# Side-chain replacements in an antibody against JYG23_05315

The target is JYG23_05315, a putative bacterial regulatory protein; the sequence shown may be a single domain.

Target sequence: MSNNIINIGFGNVALSNRILAVVSPDSAPIKRFIQDAKENGKLVDATYGRKTRAVIITDCDYIILSAVQPETMAQRFEVTNK

Starting antibody Fv: VH: QVQLQQSGPRLVRPSQTLSLTCAISGDSIARTIYGWNWIRQSPSRGLEWLGYTRYSTRWKNDYAVSVKSRITVNPDTSRNQFTLQLNSVTPEDTALYYCARMMIATASFYWGQGTLVTVSS VL: QSALTQPASVSGSPGQSITISCTGTSSAVANMNYVSWYQQHPDKAPKVLLYYVSNRASGVSSRFSGSKSGNTASLTISGLQAEDQADYHCSSYADDTTVVFGGGTKLTVL

The predicted pose of the binder on its target:
């Protein structure tokens, strides 16, 4: 059985098989998605006020903000999907 | 898995409107992470992005400058499909037309099968 | 012409590595963070290989890799095989709402 939970910081977890992409928050299209998700009530802020390092795109239109860097998240995906 | 199925006439006369339909299965057209695009391909111009429609709190459109005065992309949520209308066509609009789903965050495309449209008398 | 410039053709022998470049030529493509690469065999629709410069699409061989330096993105194919003979296209946002494609590169496997 695969581990389907990934740590996204500060004791928070997400289902690894429901994540489509993890990207840096440093571009206009991503900033637009964050704002749109916020307005639609589909933004989960898991940063605890820390700097956003990763934007997690889910398969159900929710956008999750994490203070964990995308490269660290990718390593966690490798362990989860072994 | 998403599938994009194109339909529409393959021959259109000059000055008329080119109309194509793209039916979507395996995803909803109203998914806010995706845009729904038309792209065409010809030997002289290669691949040319024409425009898309996308949903957030409302439907929004963006079009390439080269066709902006003639193009409309319309979503139909009840049928889970979207259409291209390109007005006032000329033989230079002859091309292989693709619909494509774009992940907006990365600008990456998943392509339909393509429809060759010939514009001639 | 196109805001993204690709070489018209590239060739290589089986087993070699080749690199295809995609260079932004205008201020509209000032950063190259949104580069995707597509493989297109004759009479087929393009199929995504890489997106966001270096991320491999599902099912794509690790022989395909991507990078960028300045305003140039690169697709590298290692261990070249006969089935790699195809057209290769790059794409990018030109601004935050429009998309451009490079002119395409025909890869010939000798």
């Amino acid at each position: 059985m695969s581990n389907n939970i990934i740590n996204i910081g500060f004791g928070n977890v997400a289902l690894s098989n429901r994540i489509l992409a993890v990207v840096s928050p440093d571009s206009a299209p991503i900033k637009r998605f964050i704002q749109d998700a916020k307005e639609n009530g589909k933004l989960v802020d898991a940063t605890y006020g820390r700097k956003t390092r990763a934007v997690i795109i889910t398969d159900c239109d929710y956008i999750i903000l994490s203070a964990v860097q995308p490269e660290t998240m990718a390593q966690r995906f490798e362990v989860t999907n072994k | 898995q998403v599938q994009l199925q194109q339909s529409g006439p393959r021959l259109v006369r000059p000055s008329q409107t080119l109309s194509l339909t793209c039916a979507i299965s395996g995803d909803s057209i109203a998914r806010t992470i995706y845009g729904w695009n038309w792209i065409r391909q010809s030997p002289s111009r290669g691949l040319e992005w024409l425009g898309y429609t996308r949903y957030s709190t409302r439907w929004k459109n963006d079009y390439a400058v080269s066709v902006k005065s003639r193009i409309t992309v319309n979503p139909d949520t009840s049928r889970n499909q979207f259409t291209l209308q390109l007005n006032s066509v000329t033989p230079e609009d002859t091309a292989l037309y693709y619909c494509a789903r774009m992940m907006i965050a990365t600008a990456s495309f998943y392509w339909g099968q393509g429809t060759l449209v010939t514009v001639s008398s | 012409q196109s805001a993204l410039t690709q070489p018209a053709s590239v060739s290589g022998s089986p087993g070699q590595s080749i690199t295809i470049s995609c260079t932004g030529t205008s201020s509209a493509v000032a950063n190259m963070n949104y580069v995707s690469w597509y493989q297109q065999h004759p009479d087929k629709a393009p199929k995504v290989l890489l997106y966001y410069v270096s991320n491999r699409a599902s099912g794509v061989s690790s022989r395909f890799s991507g990078s960028k330096s300045g305003n140039t993105a690169s697709l590298t194919i290692s261990g070249l095989q006969a089935e790699d003979q195809a057209d290769y296209h790059c794409s990018s946002y030109a601004d935050d709402t429009t998309v451009v494609f490079g002119g395409g590169t025909k890869l010939t496997v000798l």

The site combines a helical face, including Pro29, Arg32, Phe33, Asp36 and Asn40, with hydrophobic strand residues Leu20, Val23 and Ile57 and an acidic patch at Asp59 and Asp61.

The prefixes H: and L: mark the antibody's heavy and light chains, each numbered sequentially, and unprefixed residues belong to the target. Each variant is built on and compared with the reference, the best design so far. All structures and outcomes here are computed, not measured.

## H:R54S/L:Y52L

H:Arg54 in CDR-H2 sits near the like-charged Arg32, and L:Tyr52 in CDR-L2 rests against Val23. Are these replacements expected to enhance or reduce affinity?

Result: Expected to reduce it, so the start remains the reference. No reliable pose emerges. Losing aromatic packing may outweigh any relief of charge repulsion.

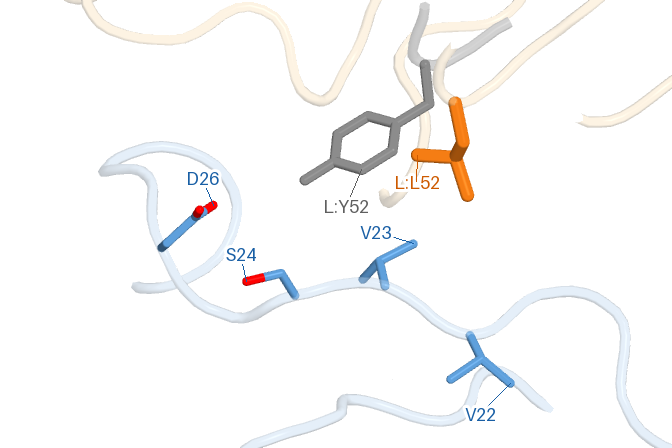
L:Y52L near Val23 and Ser24, with the old side chain gray, the new one orange and target residues blue. The close-ups each come from a single predicted structure, whose polar contacts are dashed; the description keeps to bonds found in a majority of the models.

## H:I33F/H:I104L/L:D96K

H:Ile33 in CDR-H1 contacts Ile57, and H:Ile104 in CDR-H3 contacts Phe33. L:Asp96 in CDR-L3 touches Ala28 and Pro29 and forms a salt bridge with Arg32. Good idea or bad idea for binding?

Result: Bad idea; predicted binding drops sharply. The pose is uncertain. Lysine could repel Arg32, though the reshaped hydrophobic side chains may also fit poorly.

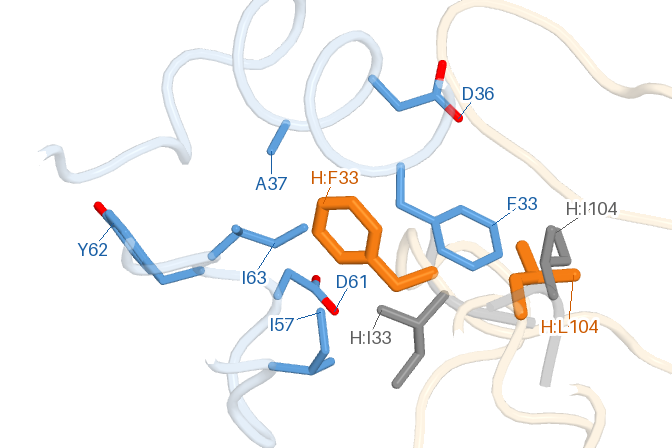
H:I33F/H:I104L beside Phe33 and Ile57.

## H:T57S/L:V99F

H:Thr57 in CDR-H2 lies against Asn40, while L:Val99 in CDR-L3 has no consistent target contact. Is this variant predicted to improve on the reference?

Result: No, it is predicted to be roughly equal and is not kept. H:Ser57 and neighboring H:Ser56 gain hydrogen bonds to Asn40, and L:Phe99 finds no lasting partner. The new bonds may merely replace bonds to water.

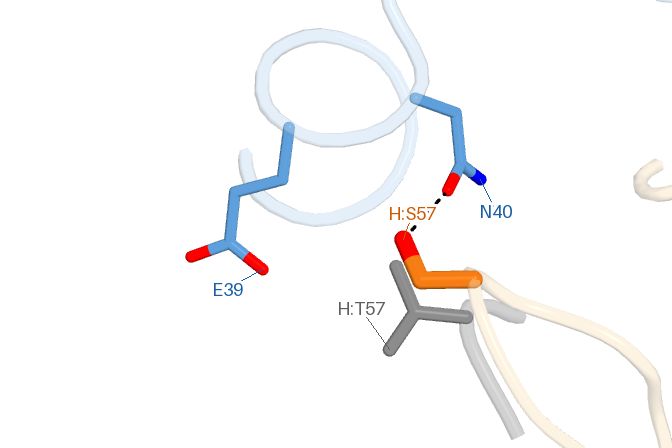
H:T57S beside Glu39 and Asn40.

## H:I104M/L:Y93I/L:D96L

H:Ile104 meets Phe33, L:Tyr93 in CDR-L3 leans on Pro29, and L:Asp96 pairs with Arg32. Is this variant worth synthesizing for tighter binding?

Result: No, it is predicted to bind far worse, with no dependable pose. Losing both a ring against proline and a salt bridge is a plausible cause.

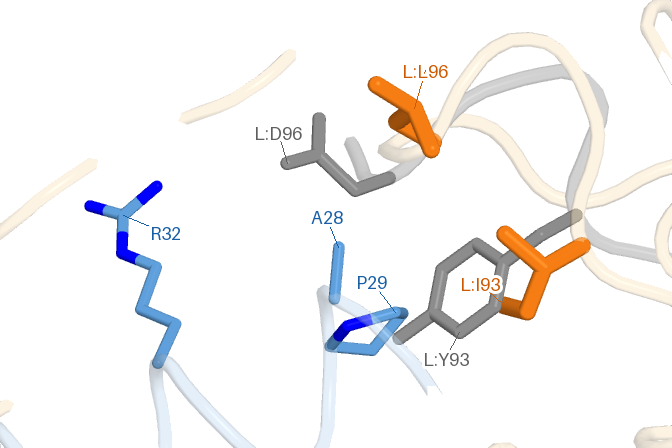
L:Y93I/L:D96L near Ala28, Pro29 and Arg32.

## H:R31S/H:T106N

H:Arg31 in CDR-H1 forms a salt bridge with Asp61 and a hydrogen bond to the Asp59 backbone. H:Thr106 in CDR-H3 grazes Val23. Would these replacements likely compromise the antibody's hold?

Result: Yes, the predicted hold is much weaker, and the new contacts are uncertain. Serine lacks the reach and charge that probably suit arginine to this acidic patch.

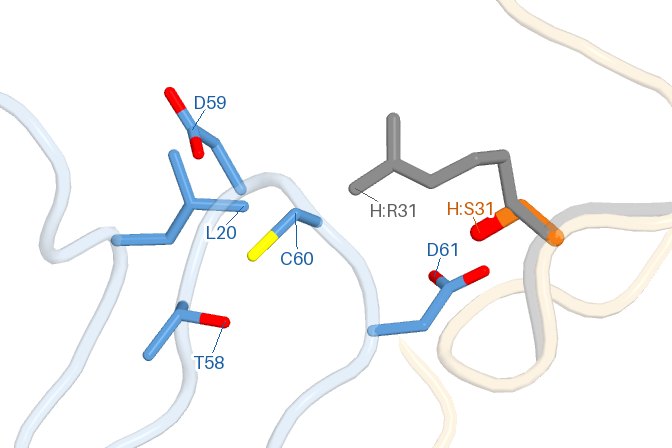
H:R31S, laid onto the reference pose, near Asp59 and Asp61.

## H:S56D/H:A105G

H:Ser56 in CDR-H2 sits against Asp36, and H:Ala105 in CDR-H3 brushes Ile30 and Phe33. Is this pair expected to raise or lower affinity?

Result: Expected to lower it greatly, leaving the pose unresolved. Aspartate may repel Asp36, while glycine removes a methyl group and could loosen the loop.

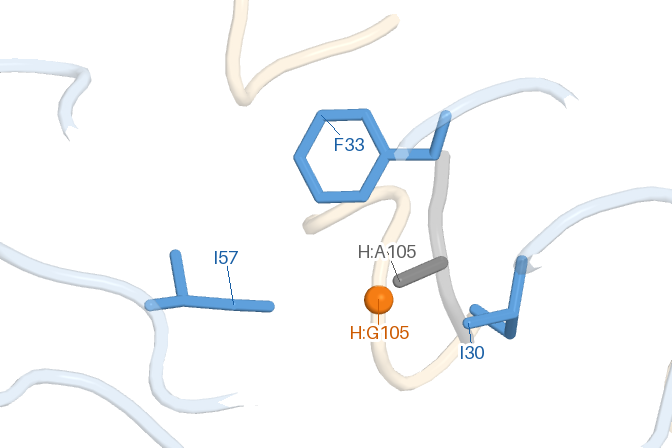
H:A105G beside Ile30, Phe33 and Ile57.

## H:R31V/L:D96Y

H:Arg31 pairs with Asp61, and L:Asp96 with Arg32. Is replacing them a good or bad idea for binding?

Result: A bad one; modelled binding falls steeply. There is no trustworthy pose, but neither neutral side chain can form a salt bridge, which probably contributes.

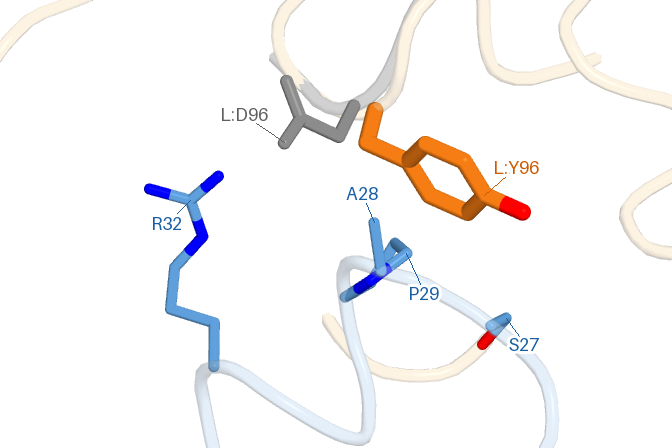
L:D96Y, laid onto the reference pose, near Pro29 and Arg32.

## H:T32S/H:I33L/H:I104P

H:Thr32 in CDR-H1 hydrogen-bonds to Asp61 through its own backbone. H:Ile33 and H:Ile104 meet Ile57 and Phe33, respectively. Is the variant a predicted improvement on the reference?

Result: No, it is predicted to be a large step backward, without a settled pose. Proline may distort CDR-H3, although its effect cannot be separated from the others.

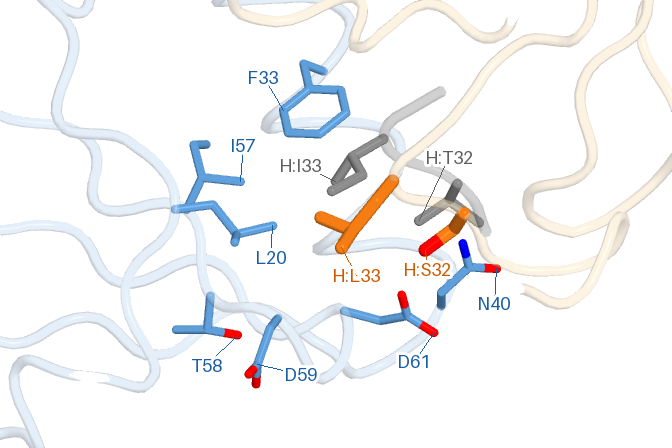
H:T32S/H:I33L near Phe33, Ile57 and Asp61.

## H:I33S/H:S56Y

H:Ile33 touches Ile57, and H:Ser56 touches Asp36. If tighter binding is the goal, is this variant worth making?

Result: No, computed binding is much worse and the geometry is unclear. Serine may give up hydrophobic packing, while the bulky tyrosine may crowd the target helix.

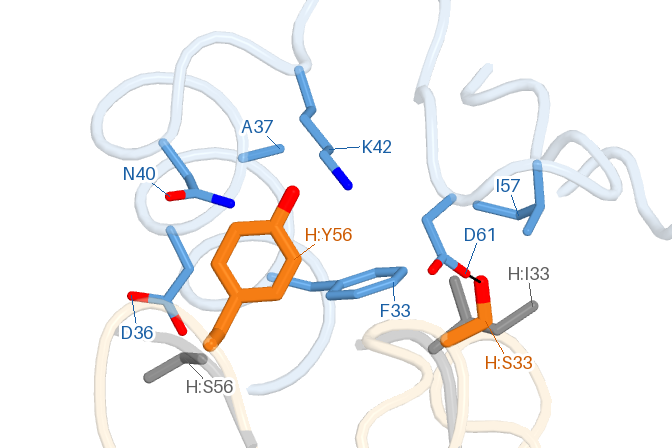
H:I33S/H:S56Y near Phe33, Asp36 and Ile57.

## H:T32S/L:Y34F

The H:Thr32 backbone bonds to Asp61. L:Tyr34 in CDR-L1 both packs against Ser27 and hydrogen-bonds to it. Would these replacements likely compromise the hold?

Result: Unlikely; the hold is predicted to tighten, and this variant becomes the reference. H:Ser32 keeps the backbone bond. L:Phe34 loses its hydrogen bond but contacts Pro29 and Ile30 as well as Ser27, suggesting that a ring without a hydroxyl suits this largely nonpolar spot.

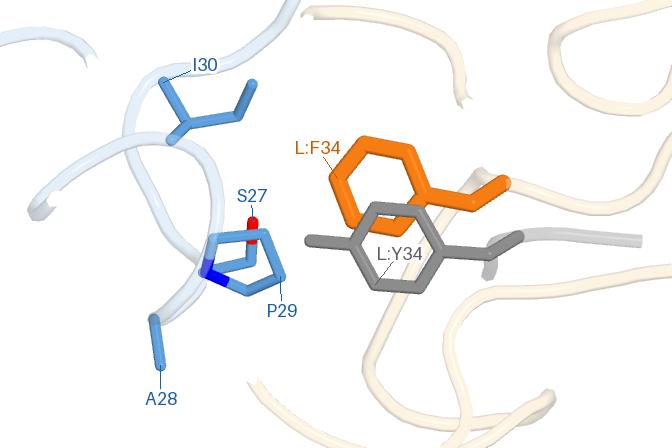
L:Y34F beside Ser27, Pro29 and Ile30.

## H:S32T/H:T57D/L:Y93H

H:Ser32 bonds to Asp61, H:Thr57 meets Asn40, and L:Tyr93 rests on Pro29. Is this combination expected to enhance or reduce affinity?

Result: Expected to reduce it severely, with no reliable placement. Aspartate could be repelled by nearby Glu39, and the smaller, more polar histidine may cover Pro29 less well.

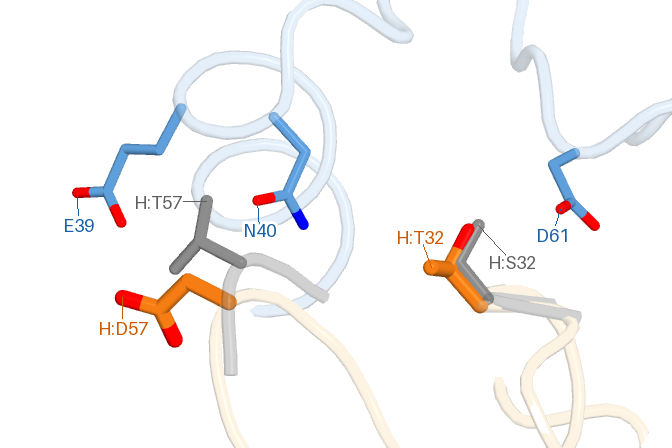
H:S32T/H:T57D near Glu39, Asn40 and Asp61.

## L:T97E

In the reference, L:Thr97 in CDR-L3 lies against Arg32. Glutamate here: good idea or bad idea for binding?

Result: Bad idea; predicted binding drops sharply. Glutamate might seem a natural partner for Arg32, and the uncertain pose offers no explanation. Threonine's compact shape may matter more than an added charge.

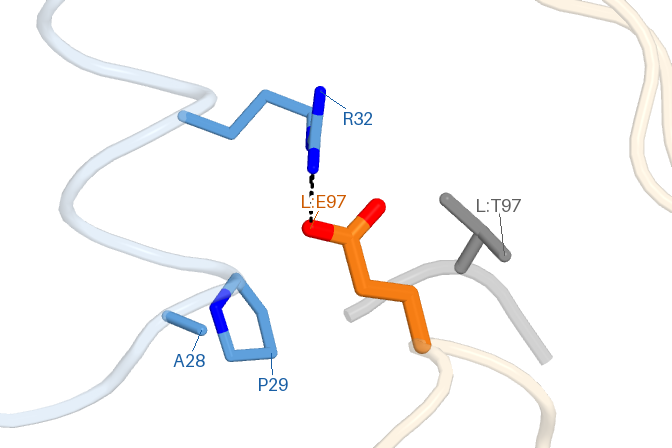
L:T97E beside Ala28, Pro29 and Arg32.

## H:S32T/L:V99F

H:Ser32 makes its backbone bond to Asp61, and L:Val99 has no regular target partner. Is this pair predicted to improve on the reference?

Result: No, the prediction is a large step backward. H:Thr32 keeps the bond, L:Phe99 makes no persistent contact, and L:Asp96 loses touch with Pro29. These small shifts hardly explain the drop, especially as L:V99F is tolerated alongside H:T57S in the starting design.

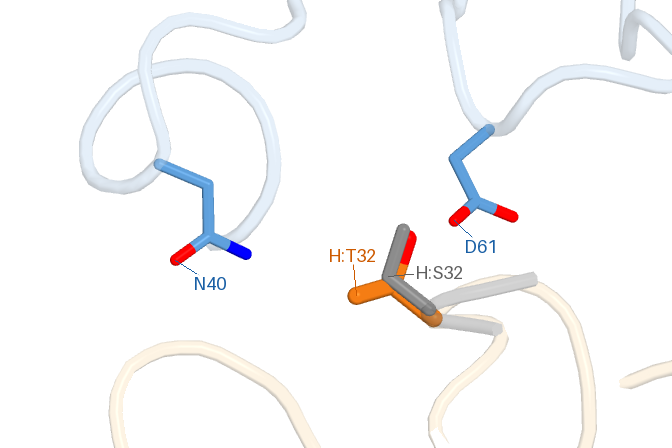
H:S32T near Asn40 and Asp61.

## H:R31Y/H:R54Q/L:D96I

H:Arg31 engages Asp59 and Asp61. In this reference, H:Arg54 forms a salt bridge with Asp36 while remaining near Arg32, and L:Asp96 touches Ala28 and Pro29. Is the variant worth synthesizing for tighter binding?

Result: No, it is expected to bind far worse, and no clear pose emerges. Removing both arginines probably leaves Asp36 and Asp61 short of positive partners.

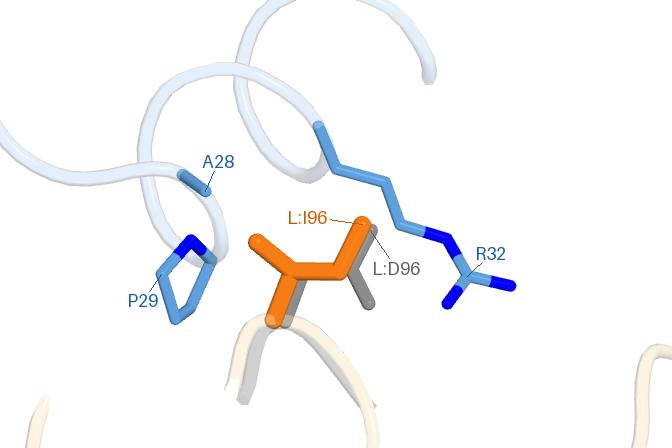
L:D96I, laid onto the reference pose, near Ala28, Pro29 and Arg32.

## H:S32T

H:Ser32 holds Asp61 through a backbone hydrogen bond. Would restoring threonine alone likely compromise the antibody's hold?

Result: Unlikely; the modelled hold tightens, making this the reference. The bond persists and H:Thr57 gains contact with Glu39, so threonine's methyl group may act indirectly on loop shape.

The design now differs from the start only by L:Y34F, which can therefore take credit for the earlier gain. The comparison also implicates L:V99F in the decline of H:S32T/L:V99F.

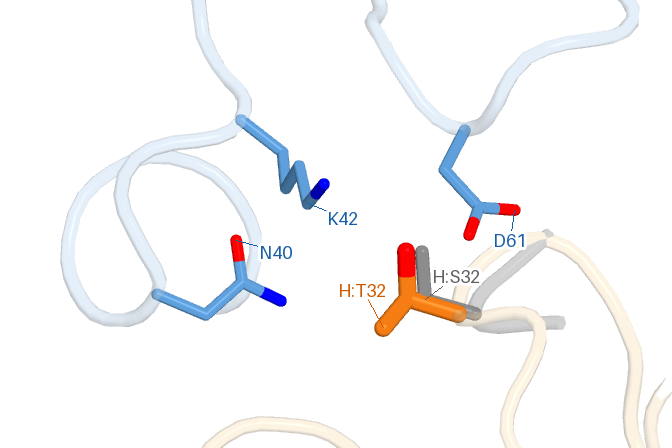
H:S32T near Asn40, Lys42 and Asp61.

## H:M103L/H:I104Y/L:N31Y

In CDR-H3, H:Met103 contacts Leu20 and H:Ile104 contacts Phe33. L:Asn31 in CDR-L1 has no stable target contact. Are these replacements expected to raise or lower affinity?

Result: Expected to raise it, and all three enter the reference. H:Leu103 still meets Leu20, H:Tyr104 packs against Phe33 and hydrogen-bonds to Arg32, and L:Tyr31 skims Pro29. Framework residue L:Tyr51 gains a hydrogen bond to the Leu20 backbone. Meanwhile H:Ile33 leaves Ile57, and L:Phe34 and L:Asp96 leave Pro29. CDR-H3 may sit better, but no single replacement can be credited.

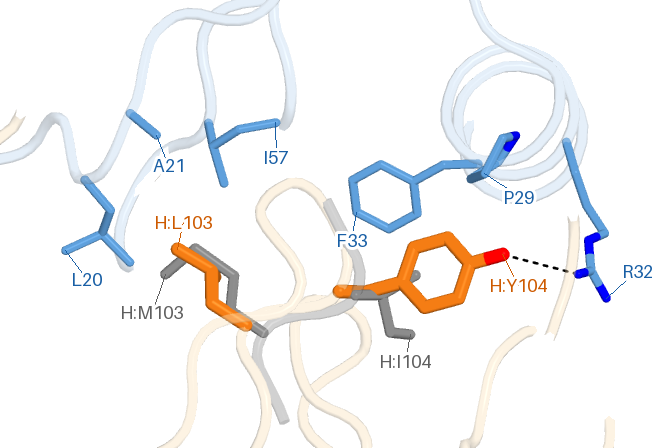
H:M103L/H:I104Y beside Leu20, Arg32 and Phe33.

## H:Y104L

H:Tyr104 lies against Phe33 and bonds to Arg32. Is leucine a good or bad idea for binding?

Result: Neither, really. Predicted binding holds steady, and tyrosine stays. H:Leu104 keeps the Phe33 contact without the hydrogen bond, L:Phe34 regains Pro29, and H:Arg54 again approaches the like-charged Arg32. The hydrogen bond thus appears dispensable.

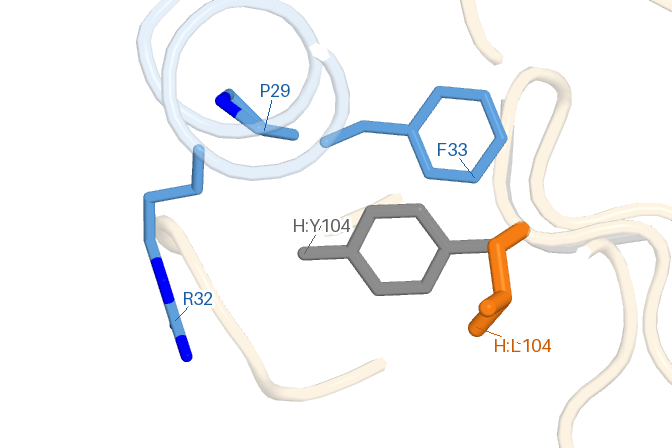
H:Y104L beside Pro29, Arg32 and Phe33.

## The overall best: H:M103L/H:I104Y/L:N31Y/L:Y34F

This design is predicted to bind far better than the start, and its interface is modelled with confidence.

Final sequence: VH: QVQLQQSGPRLVRPSQTLSLTCAISGDSIARTIYGWNWIRQSPSRGLEWLGYTRYSTRWKNDYAVSVKSRITVNPDTSRNQFTLQLNSVTPEDTALYYCARMLYATASFYWGQGTLVTVSS VL: QSALTQPASVSGSPGQSITISCTGTSSAVAYMNFVSWYQQHPDKAPKVLLYYVSNRASGVSSRFSGSKSGNTASLTISGLQAEDQADYHCSSYADDTTVVFGGGTKLTVL

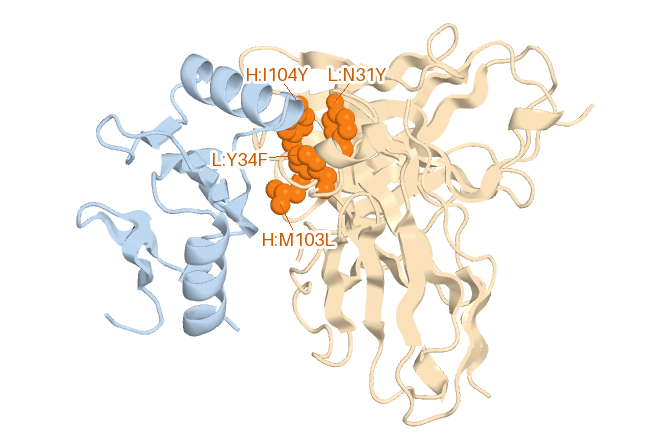
The whole final complex, with the target pale blue, the antibody pale orange and side chains that differ from the start as orange spheres.

## What does this target want from a binder?

The predictions favor positive partners for the target's aspartates: H:Arg31 for Asp61, and H:Arg54 and H:Lys60 for Asp36. Threonine is preferred to serine at H:32, although both make the same backbone bond. Small, neutral H:Ser56 and H:Thr57 line the helix at Asp36, Glu39 and Asn40.

They also favor hydrophobic cover for the nonpolar surface. The clearest case is L:Phe34 against Ser27 and Ile30. H:Leu103 covers Leu20, L:Tyr52 covers Val23, and L:Tyr93 covers Pro29. Phe33 is surrounded by H:Ile33, H:Ala105 and either tyrosine or leucine at H:104. Beside Ala28 and Arg32, the predictions favor keeping L:Asp96, whose final bond to Arg32 runs through its backbone.

The predictions argue most directly against glutamate at L:97 and, with L:Phe34 present, phenylalanine at L:99. Variants that replace H:Arg31, H:Ile33, L:Tyr93 or L:Asp96, or put aspartate at H:56 or H:57, all fare far worse too, but each carries several replacements, so the individual warnings are less certain.